# A minibinder on the helical face of Emticicia RidA

The surface covered by this 88-residue minibinder consists of two helical stretches and a neighbouring loop on the enamine deaminase RidA from Emticicia. It mixes charged side chains, many of them acidic, with nonpolar ones, and the binder faces it mainly with helices 1 and 4.

Target sequence: MITVQVSGSLQPAGHYAHAVVSNGLVFTSGILPIKIKTSEKLPVESGIEEQAAVVFDNLKQILAEAGSDATKVVKTTVYITDGNHWGVVNQLYATFFGNHKPARSIIPVKELHFGYQIELEAVAEL

Starting binder sequence: SEEAKAKSRQAIRAFFHTVVDNITKMTQEDIEEGLRNNPKLSADIQQALINAVKAAGASVRADGDDDVAILVKLADAFRDVARQFGLQ

Predicted complex (target, then binder):
Amino acid sequence: MITVQVSGSLQPAGHYAHAVVSNGLVFTSGILPIKIKTSEKLPVESGIEEQAAVVFDNLKQILAEAGSDATKVVKTTVYITDGNHWGVVNQLYATFFGNHKPARSIIPVKELHFGYQIELEAVAEL
Amino acid sequence: SEEAKAKSRQAIRAFFHTVVDNITKMTQEDIEEGLRNNPKLSADIQQALINAVKAAGASVRADGDDDVAILVKLADAFRDVARQFGLQ
Repeated sequence: MITVQVSGSLQPAGHYAHAVVSNGLVFTSGILPIKIKTSEKLPVESGIEEQAAVVFDNLKQILAEAGSDATKVVKTTVYITDGNHWGVVNQLYATFFGNHKPARSIIPVKELHFGYQIELEAVAEL
Repeated sequence: SEEAKAKSRQAIRAFFHTVVDNITKMTQEDIEEGLRNNPKLSADIQQALINAVKAAGASVRADGDDDVAILVKLADAFRDVARQFGLQ
């Protein structure tokens, strides 16, 4: 089992890795709109568009650090706090994955940490 | 006024949403033209956003960014302009 931290990033503030690699699979932690390299937290009043873009860009960096990429993602779980955001989230998701279609759940939740509107976790192959 | 600031903040957010919806089809020139013709933004905010798009575009070309990374850079640039004009 290998723990993954994006090169040049600060240590996570909590007790977690960016991802864990085990048995040929990459398991990411929940990814919030906090830039993975700098730990810069987006203001919570940032629009869903900006929050989602940061989340997917973070996913890209975590996968690359693990030796994977978006084409190898098999499962995503996307947590949103407002069902009206489904369309924007779906558009950025499609932009990120292109022709690749992971198994997906989009799950409405009441609140996410820090008051953010989106969180994502993924499982990928190496 | 606070009302005017709120309207400008909303206009910037709405424009960014349009870019998100159309990122695969828009050029840098399309984004700049959209800003230039946006009736909900003052001329000084339009020009600041256009300058930020040009600077982000140079960074995008240098780094070979994909569409999502482009959107992150544009979001940063637009937030910086909003801060410059006291819209945050």

Structures and binding changes alike are computed rather than measured, with each outcome reflecting how a prediction model rates the interface. Every mutant is made from, and compared with, the template, meaning the best design so far. Substitutions are always in the binder.

## The flanks of the site and binder helix 4

Problem: What does D67N, near the start of binder helix 4, do to predicted binding?

Solution: It is predicted to be tolerated, and the template stays as it is. Binder D67 rests against target T95, whereas the similarly sized but neutral asparagine only grazes it. Neither the charge nor the closer contact seems to matter much.

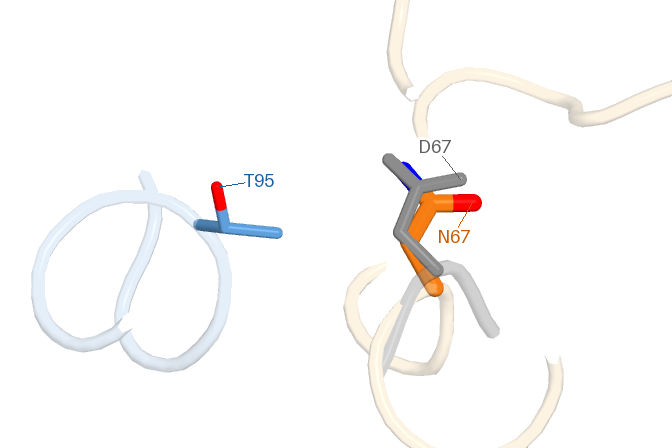
Binder substitution D67N is shown beside target T95, with the old side chain in gray, the new one in orange and the target residue in blue. These views use one predicted model apiece and draw its polar contacts as dashes; some don't hold up in repeat predictions, and the text doesn't count them.

Problem: T24P puts a proline in a binder loop. How does the mutant fare?

Solution: Predicted affinity is essentially unchanged, so T24 stays. Threonine and proline both make only glancing contact with target T95. Proline restricts the backbone, but this loop apparently accommodates it.

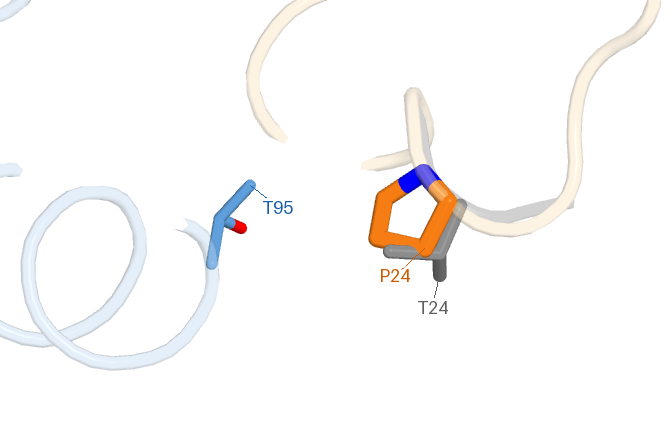
Binder substitution T24P is shown with target T95.

Problem: What follows from R13L in binder helix 1?

Solution: Predicted affinity falls, and R13 is retained. The arginine donates a hydrogen bond to the backbone of target E45, which a short, nonpolar leucine side chain cannot do. Losing that link is a plausible cause, although the mutant cannot be placed reliably on the target and its contacts are unknown.

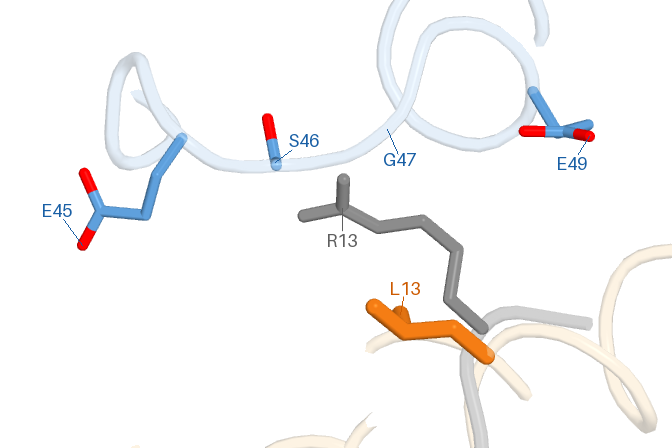
Binder substitution R13L is shown with target E45, S46, G47 and E49.

Problem: L71M exchanges one nonpolar side chain for another in binder helix 4. What is the effect?

Solution: The mutant underperforms in silico and is set aside. Binder L71 only brushes target A53 and L92, and no dependable bound arrangement emerges with methionine. Such light contacts do not explain the loss, though branched leucine may support the binder's own packing better than flexible methionine.

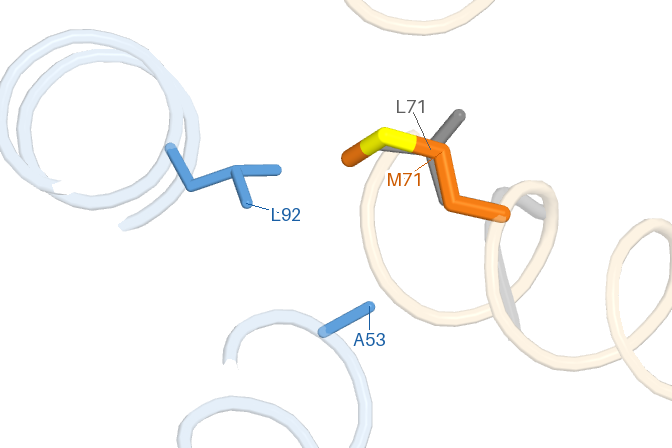
Binder substitution L71M appears alongside target A53 and L92.

## Around target Q91, E50 and K60

Problem: How does D21M, in binder helix 1, compare with the template?

Solution: Predicted affinity rises sharply, and this mutant becomes the template. Binder D21 hardly reaches target Q91, while M21 lies against both V88 and Q91 of the target. The likely reason is that a long, nonpolar side chain can cover the valine and the carbon portion of the glutamine, where a short, charged aspartate would be costly to shield from water.

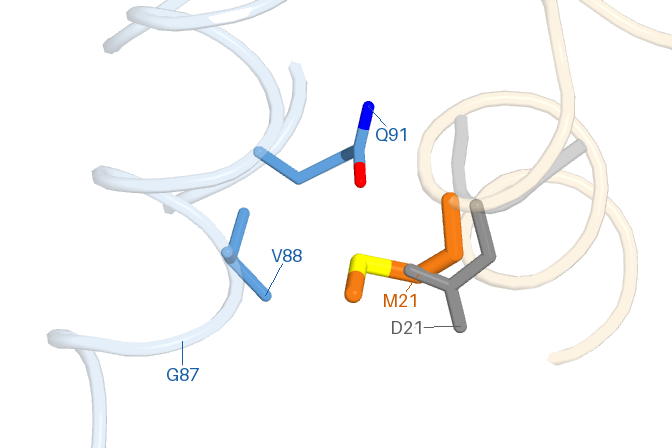
Binder substitution D21M is shown with target G87, V88 and Q91.

Problem: A62K adds a positive charge to binder helix 3. What happens?

Solution: The mutant performs about as well as the template in silico and is not carried forward. Neither alanine nor lysine keeps up any contact with the target. A positive charge might complement an acidic surface, but here it finds no partner.

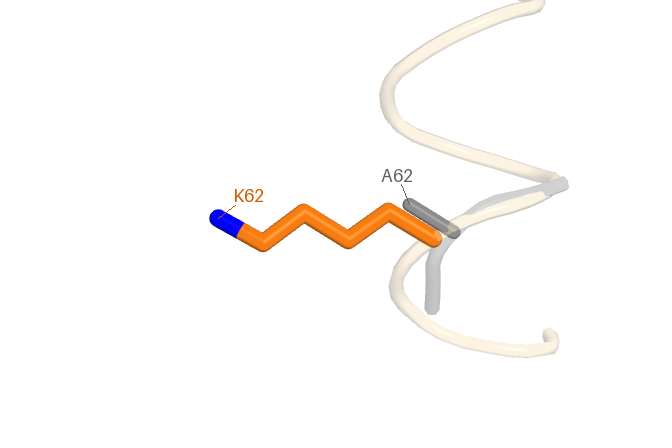
Binder substitution A62K is shown, with no target residue near enough to draw.

Problem: What comes of A75G, which removes a methyl group from binder helix 4?

Solution: It is predicted to be advantageous, and G75 joins the template. Binder A75 presses against target E50, whereas glycine scarcely meets it. Glycine usually destabilizes a helix, so something presumably offsets that cost. One possibility is that the charged glutamate benefits from having more room and no methyl group against it.

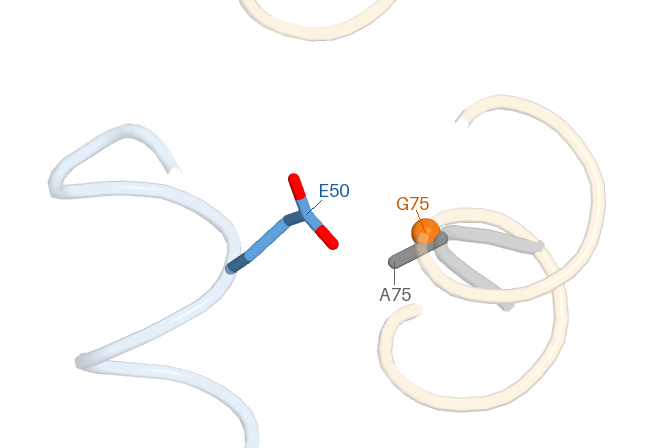
Binder substitution A75G appears next to target E50.

Problem: I23E places an acid in a binder loop. How does the prediction respond?

Solution: Predicted affinity drops, so I23 remains. The isoleucine lightly touches target T95, and glutamate makes no lasting target contact. That small difference may not be the whole explanation: the substitution also removes nonpolar bulk from the loop and adds negative charge to a binder facing an acidic surface.

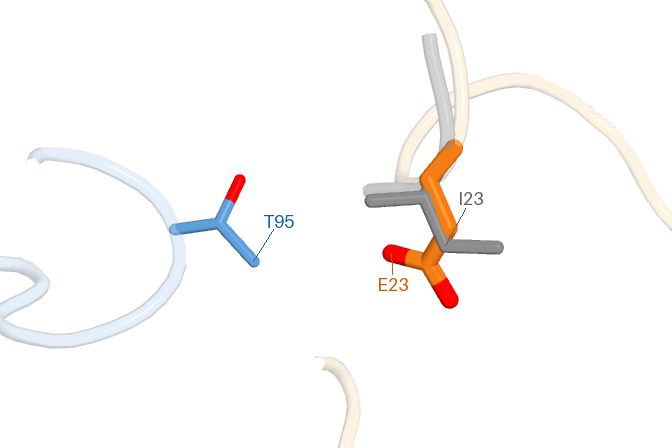
Binder substitution I23E is shown with target T95.

Problem: What does an acid do in binder helix 4, as A69E?

Solution: It is predicted to be tolerated, leaving the template unchanged. Binder A69 just grazes target D57. The glutamate forms a salt bridge with target K60 but also sits near the negative charge of D57, while binder D66 is no longer close to that aspartate. The attractions and repulsions may roughly cancel.

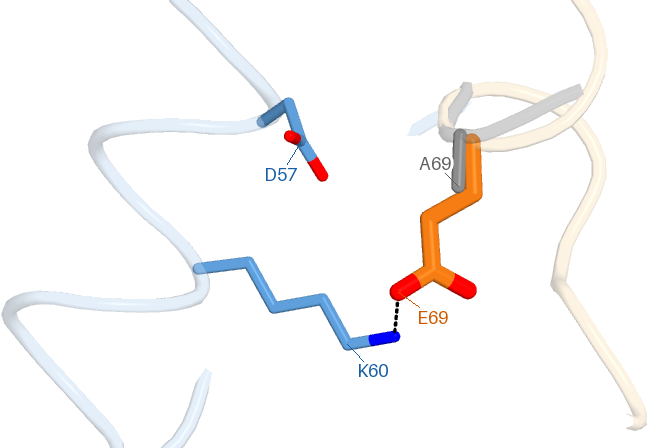
Binder substitution A69E is shown with target D57 and K60.

Problem: One mutant combines M21L in binder helix 1 with G75R in helix 4. What is the result?

Solution: The pair is predicted to be severely damaging, and neither substitution is kept. In the template, M21 covers target V88 and Q91, and G75 barely meets target E50. The mutant has no trustworthy placement. Leucine may lack methionine's reach, and arginine may crowd a spot where glycine outperforms even alanine, but their effects cannot be separated.

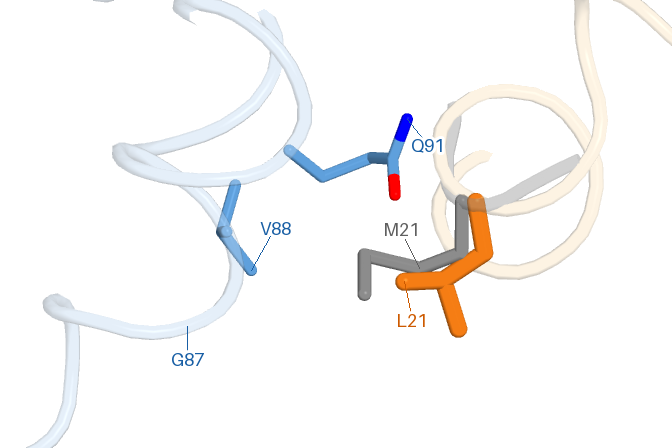
Binder substitution M21L is shown with target G87, V88 and Q91, with the mutant laid onto the template's pose.

## The middle of the helical face and target E49

Problem: How do V68I and A82R, toward opposite ends of binder helix 4, fare together?

Solution: The mutant outperforms the template in silico, and both substitutions are carried forward. Binder V68 nestles against target A53, F56, D57 and F96, and the larger isoleucine keeps these neighbours while also reaching T95. Binder A82 has no lasting target contact, whereas R82 forms a salt bridge with target E50. Binder R13 also gains a hydrogen bond to the backbone of target S46. Fuller packing and charge pairing could both help, and this mutant alone cannot divide the credit.

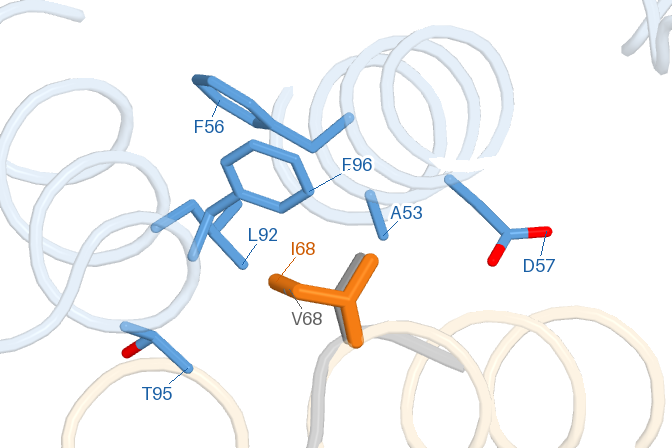
Binder substitution V68I is shown among target A53, F56, D57, L92, T95 and F96.

Problem: What does the same valine-to-isoleucine change do in binder helix 1, as V20I?

Solution: Predicted affinity falls, and V20 stays. Valine sits against target E49 and L92, and isoleucine adds target V88. However, binder M21 loses its own contact with V88, and binder R13 loses its bond to target S46. Binder D76 also moves clear of the like-charged target E40. The extra bulk may displace a useful neighbour, so a new contact need not be a net gain.

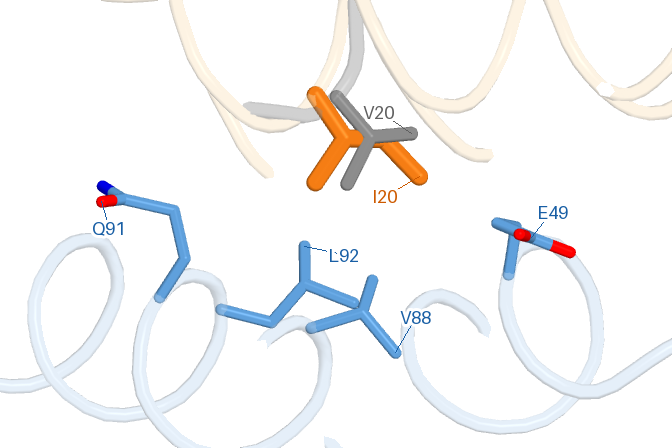
Binder substitution V20I appears with target E49, V88, Q91 and L92.

Problem: How does the design respond to H17M in binder helix 1?

Solution: The substitution is predicted to be damaging and is dropped. Binder H17 both touches target E49 and forms a hydrogen bond with it. Methionine lies against target E49 and V88 but cannot supply that bond. Elsewhere, binder R13 loses its bond to target S46, and target E40 loses its salt bridge with binder R79 along with its proximity to binder D76. A polar partner for E49 appears to be worth more than added nonpolar contact.

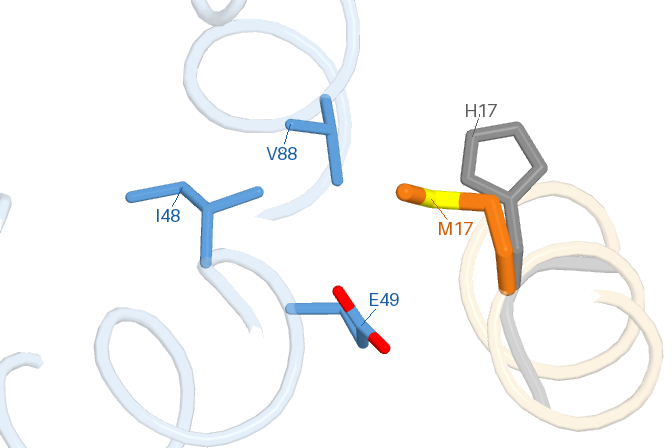
Binder substitution H17M is shown with target I48, E49 and V88.

Problem: What happens when V20K in binder helix 1 accompanies D67P in helix 4?

Solution: Predicted affinity falls steeply, and the template stands. Lysine keeps valine's contacts with target E49 and L92, reaches V88 and hydrogen-bonds to Q91. Proline sits more closely against target T95 than D67 does in this template. Binder R79 gains contact with target L42, and binder D76 moves clear of target E40, but binder M21 again loses target V88. Burying a charge, displacing M21 or straining the helix with proline could each contribute, and neither substitution can be singled out.

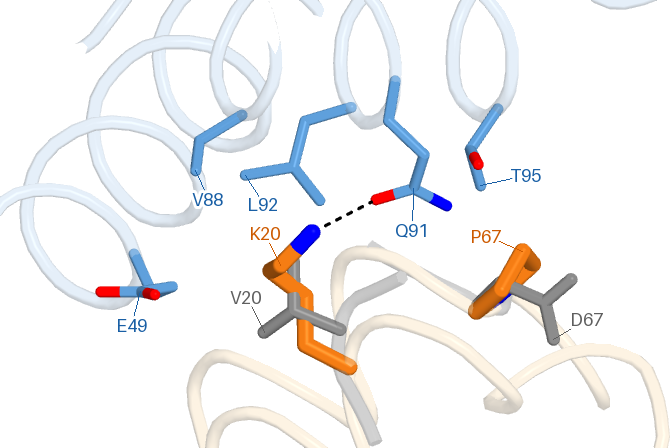
Binder substitutions V20K and D67P are shown with target E49, V88, Q91, L92 and T95.

Problem: F16Y adds a hydroxyl group to a ring in binder helix 1. What changes?

Solution: Predicted affinity holds about level, and F16 is retained. Both rings lie against target E49 and E50. The hydroxyl adds no new interaction with the target, suggesting that the shared ring does the work.

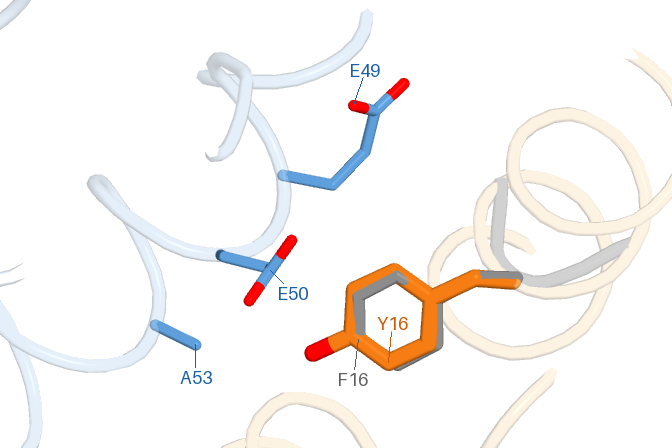
Binder substitution F16Y appears beside target E49, E50 and A53.

Problem: What about a positive charge at the same position, F16R?

Solution: This mutant underperforms in silico and is not kept. Arginine retains the contact with target E50, loses the one with E49 and forms a salt bridge with neither. Binder R13 loses its bonds to the backbone of target E45 and S46, and binder D66 no longer rests against target K60. Taken with F16Y, this suggests that an aromatic shape matters more here than an opposite charge.

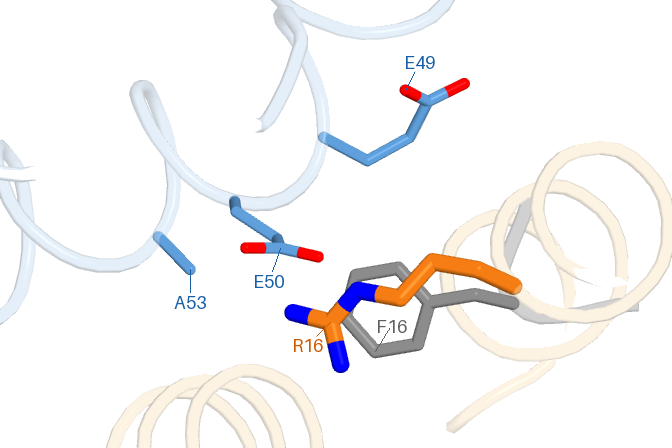
Binder substitution F16R is shown with target E49, E50 and A53.

## Binder helices 4 and 3

Problem: How does R82Y, in binder helix 4, affect the prediction?

Solution: It is predicted to be damaging, so R82 stays. The arginine's salt bridge with target E50 disappears, tyrosine finds no stable contact, and binder R13 loses its bond to target S46. Because I68 is unchanged, this supports a contribution from R82 itself, probably through charge pairing.

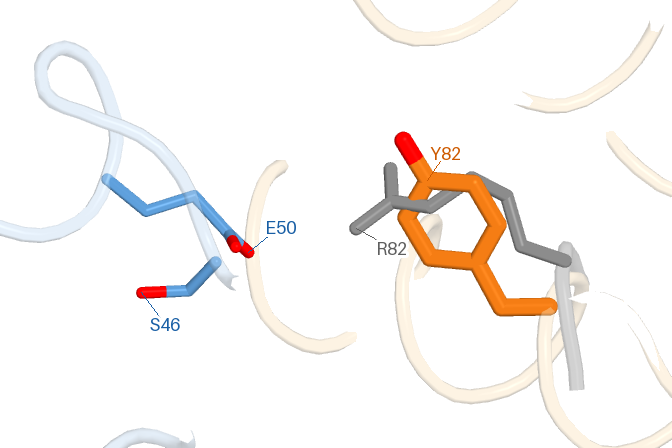
Binder substitution R82Y is shown with target S46 and E50.

Problem: What is the effect of A52G in binder helix 3?

Solution: The substitution is predicted to be tolerated but is not adopted. Neither residue has a persistent target contact. Elsewhere, binder D66 stops resting against target K60, and binder D76 is no longer near target E40. These shifts seem either minor or mutually offsetting.

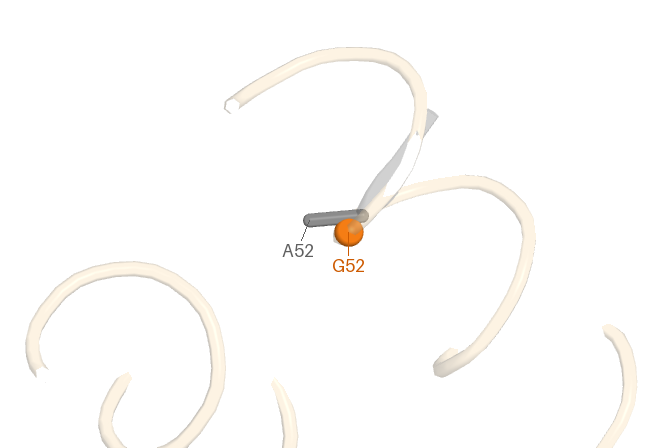
Binder substitution A52G is shown, with no target residue within drawing range.

Problem: V60A shortens another side chain in binder helix 3. How does it compare?

Solution: Predicted affinity rises, and the mutant becomes the template. Neither V60 nor A60 of the binder holds a target contact, so the contacts do not explain the gain. An adjustment within the binder's fold is one possibility. Binder R13 loses its bond to target S46 here too, so that bond is not needed for a favorable prediction.

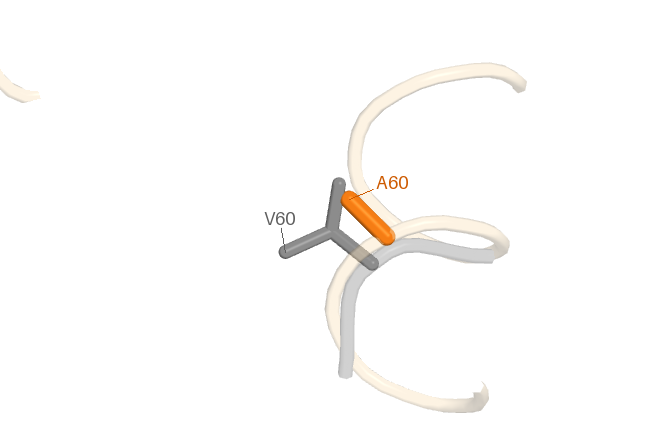
Binder substitution V60A is shown, with no target residue close enough to include.

## The whole interface

The best design overall carries D21M, V60A, V68I, A75G and A82R. It far outperforms the starting design in silico, and its interface is modelled with confidence.

Final binder sequence: SEEAKAKSRQAIRAFFHTVVMNITKMTQEDIEEGLRNNPKLSADIQQALINAVKAAGASARADGDDDIAILVKLGDAFRDVRRQFGLQ

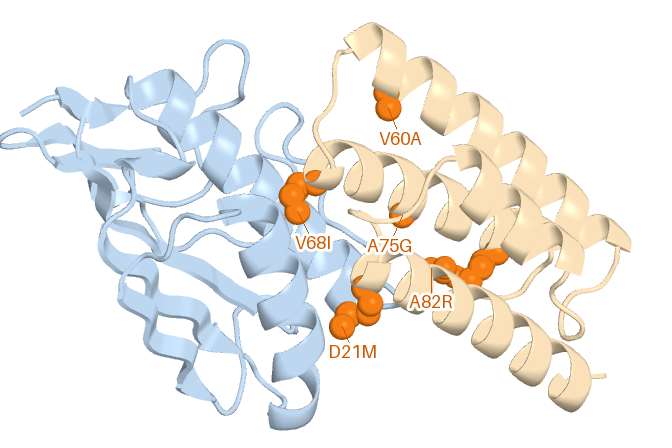
The final complex is shown with the target in pale blue, the binder in pale orange and the side chains that differ from the start as orange spheres.

On binder helix 1, the predictions favor hydrogen-bond donors at positions 13 and 17: arginine for the backbone of target E45 and histidine for target E49. They favor an aromatic ring at position 16, either phenylalanine or tyrosine, against target E49 and E50. A compact valine suits position 20 beside target E49 and L92, leaving a long, nonpolar methionine at 21 to cover target V88 and Q91.

On binder helix 4, the favored design sets nonpolar I68 and V72 against the patch around target A53, with glycine at 75 next to target E50. Arginines meet the target's acids: binder R79 pairs with E40 and E50, R82 with E50, and R83 with E45. Binder D66 and D76 pair with target K60 and K35, respectively. The roles of binder positions 66, 72, 76, 79 and 83 rest on modelled contacts alone, since no mutant changes them.

Where direct contact is light or absent, the predictions prefer binder I23, A60 and L71 to the alternatives tried, and are indifferent to the single substitutions at 24, 52, 62, 67 and 69. They argue against nonpolar replacements for the donors at 13 and 17, losing the ring at 16, adding bulk at 20, placing an acid at 23 and giving up the positive charge at 82.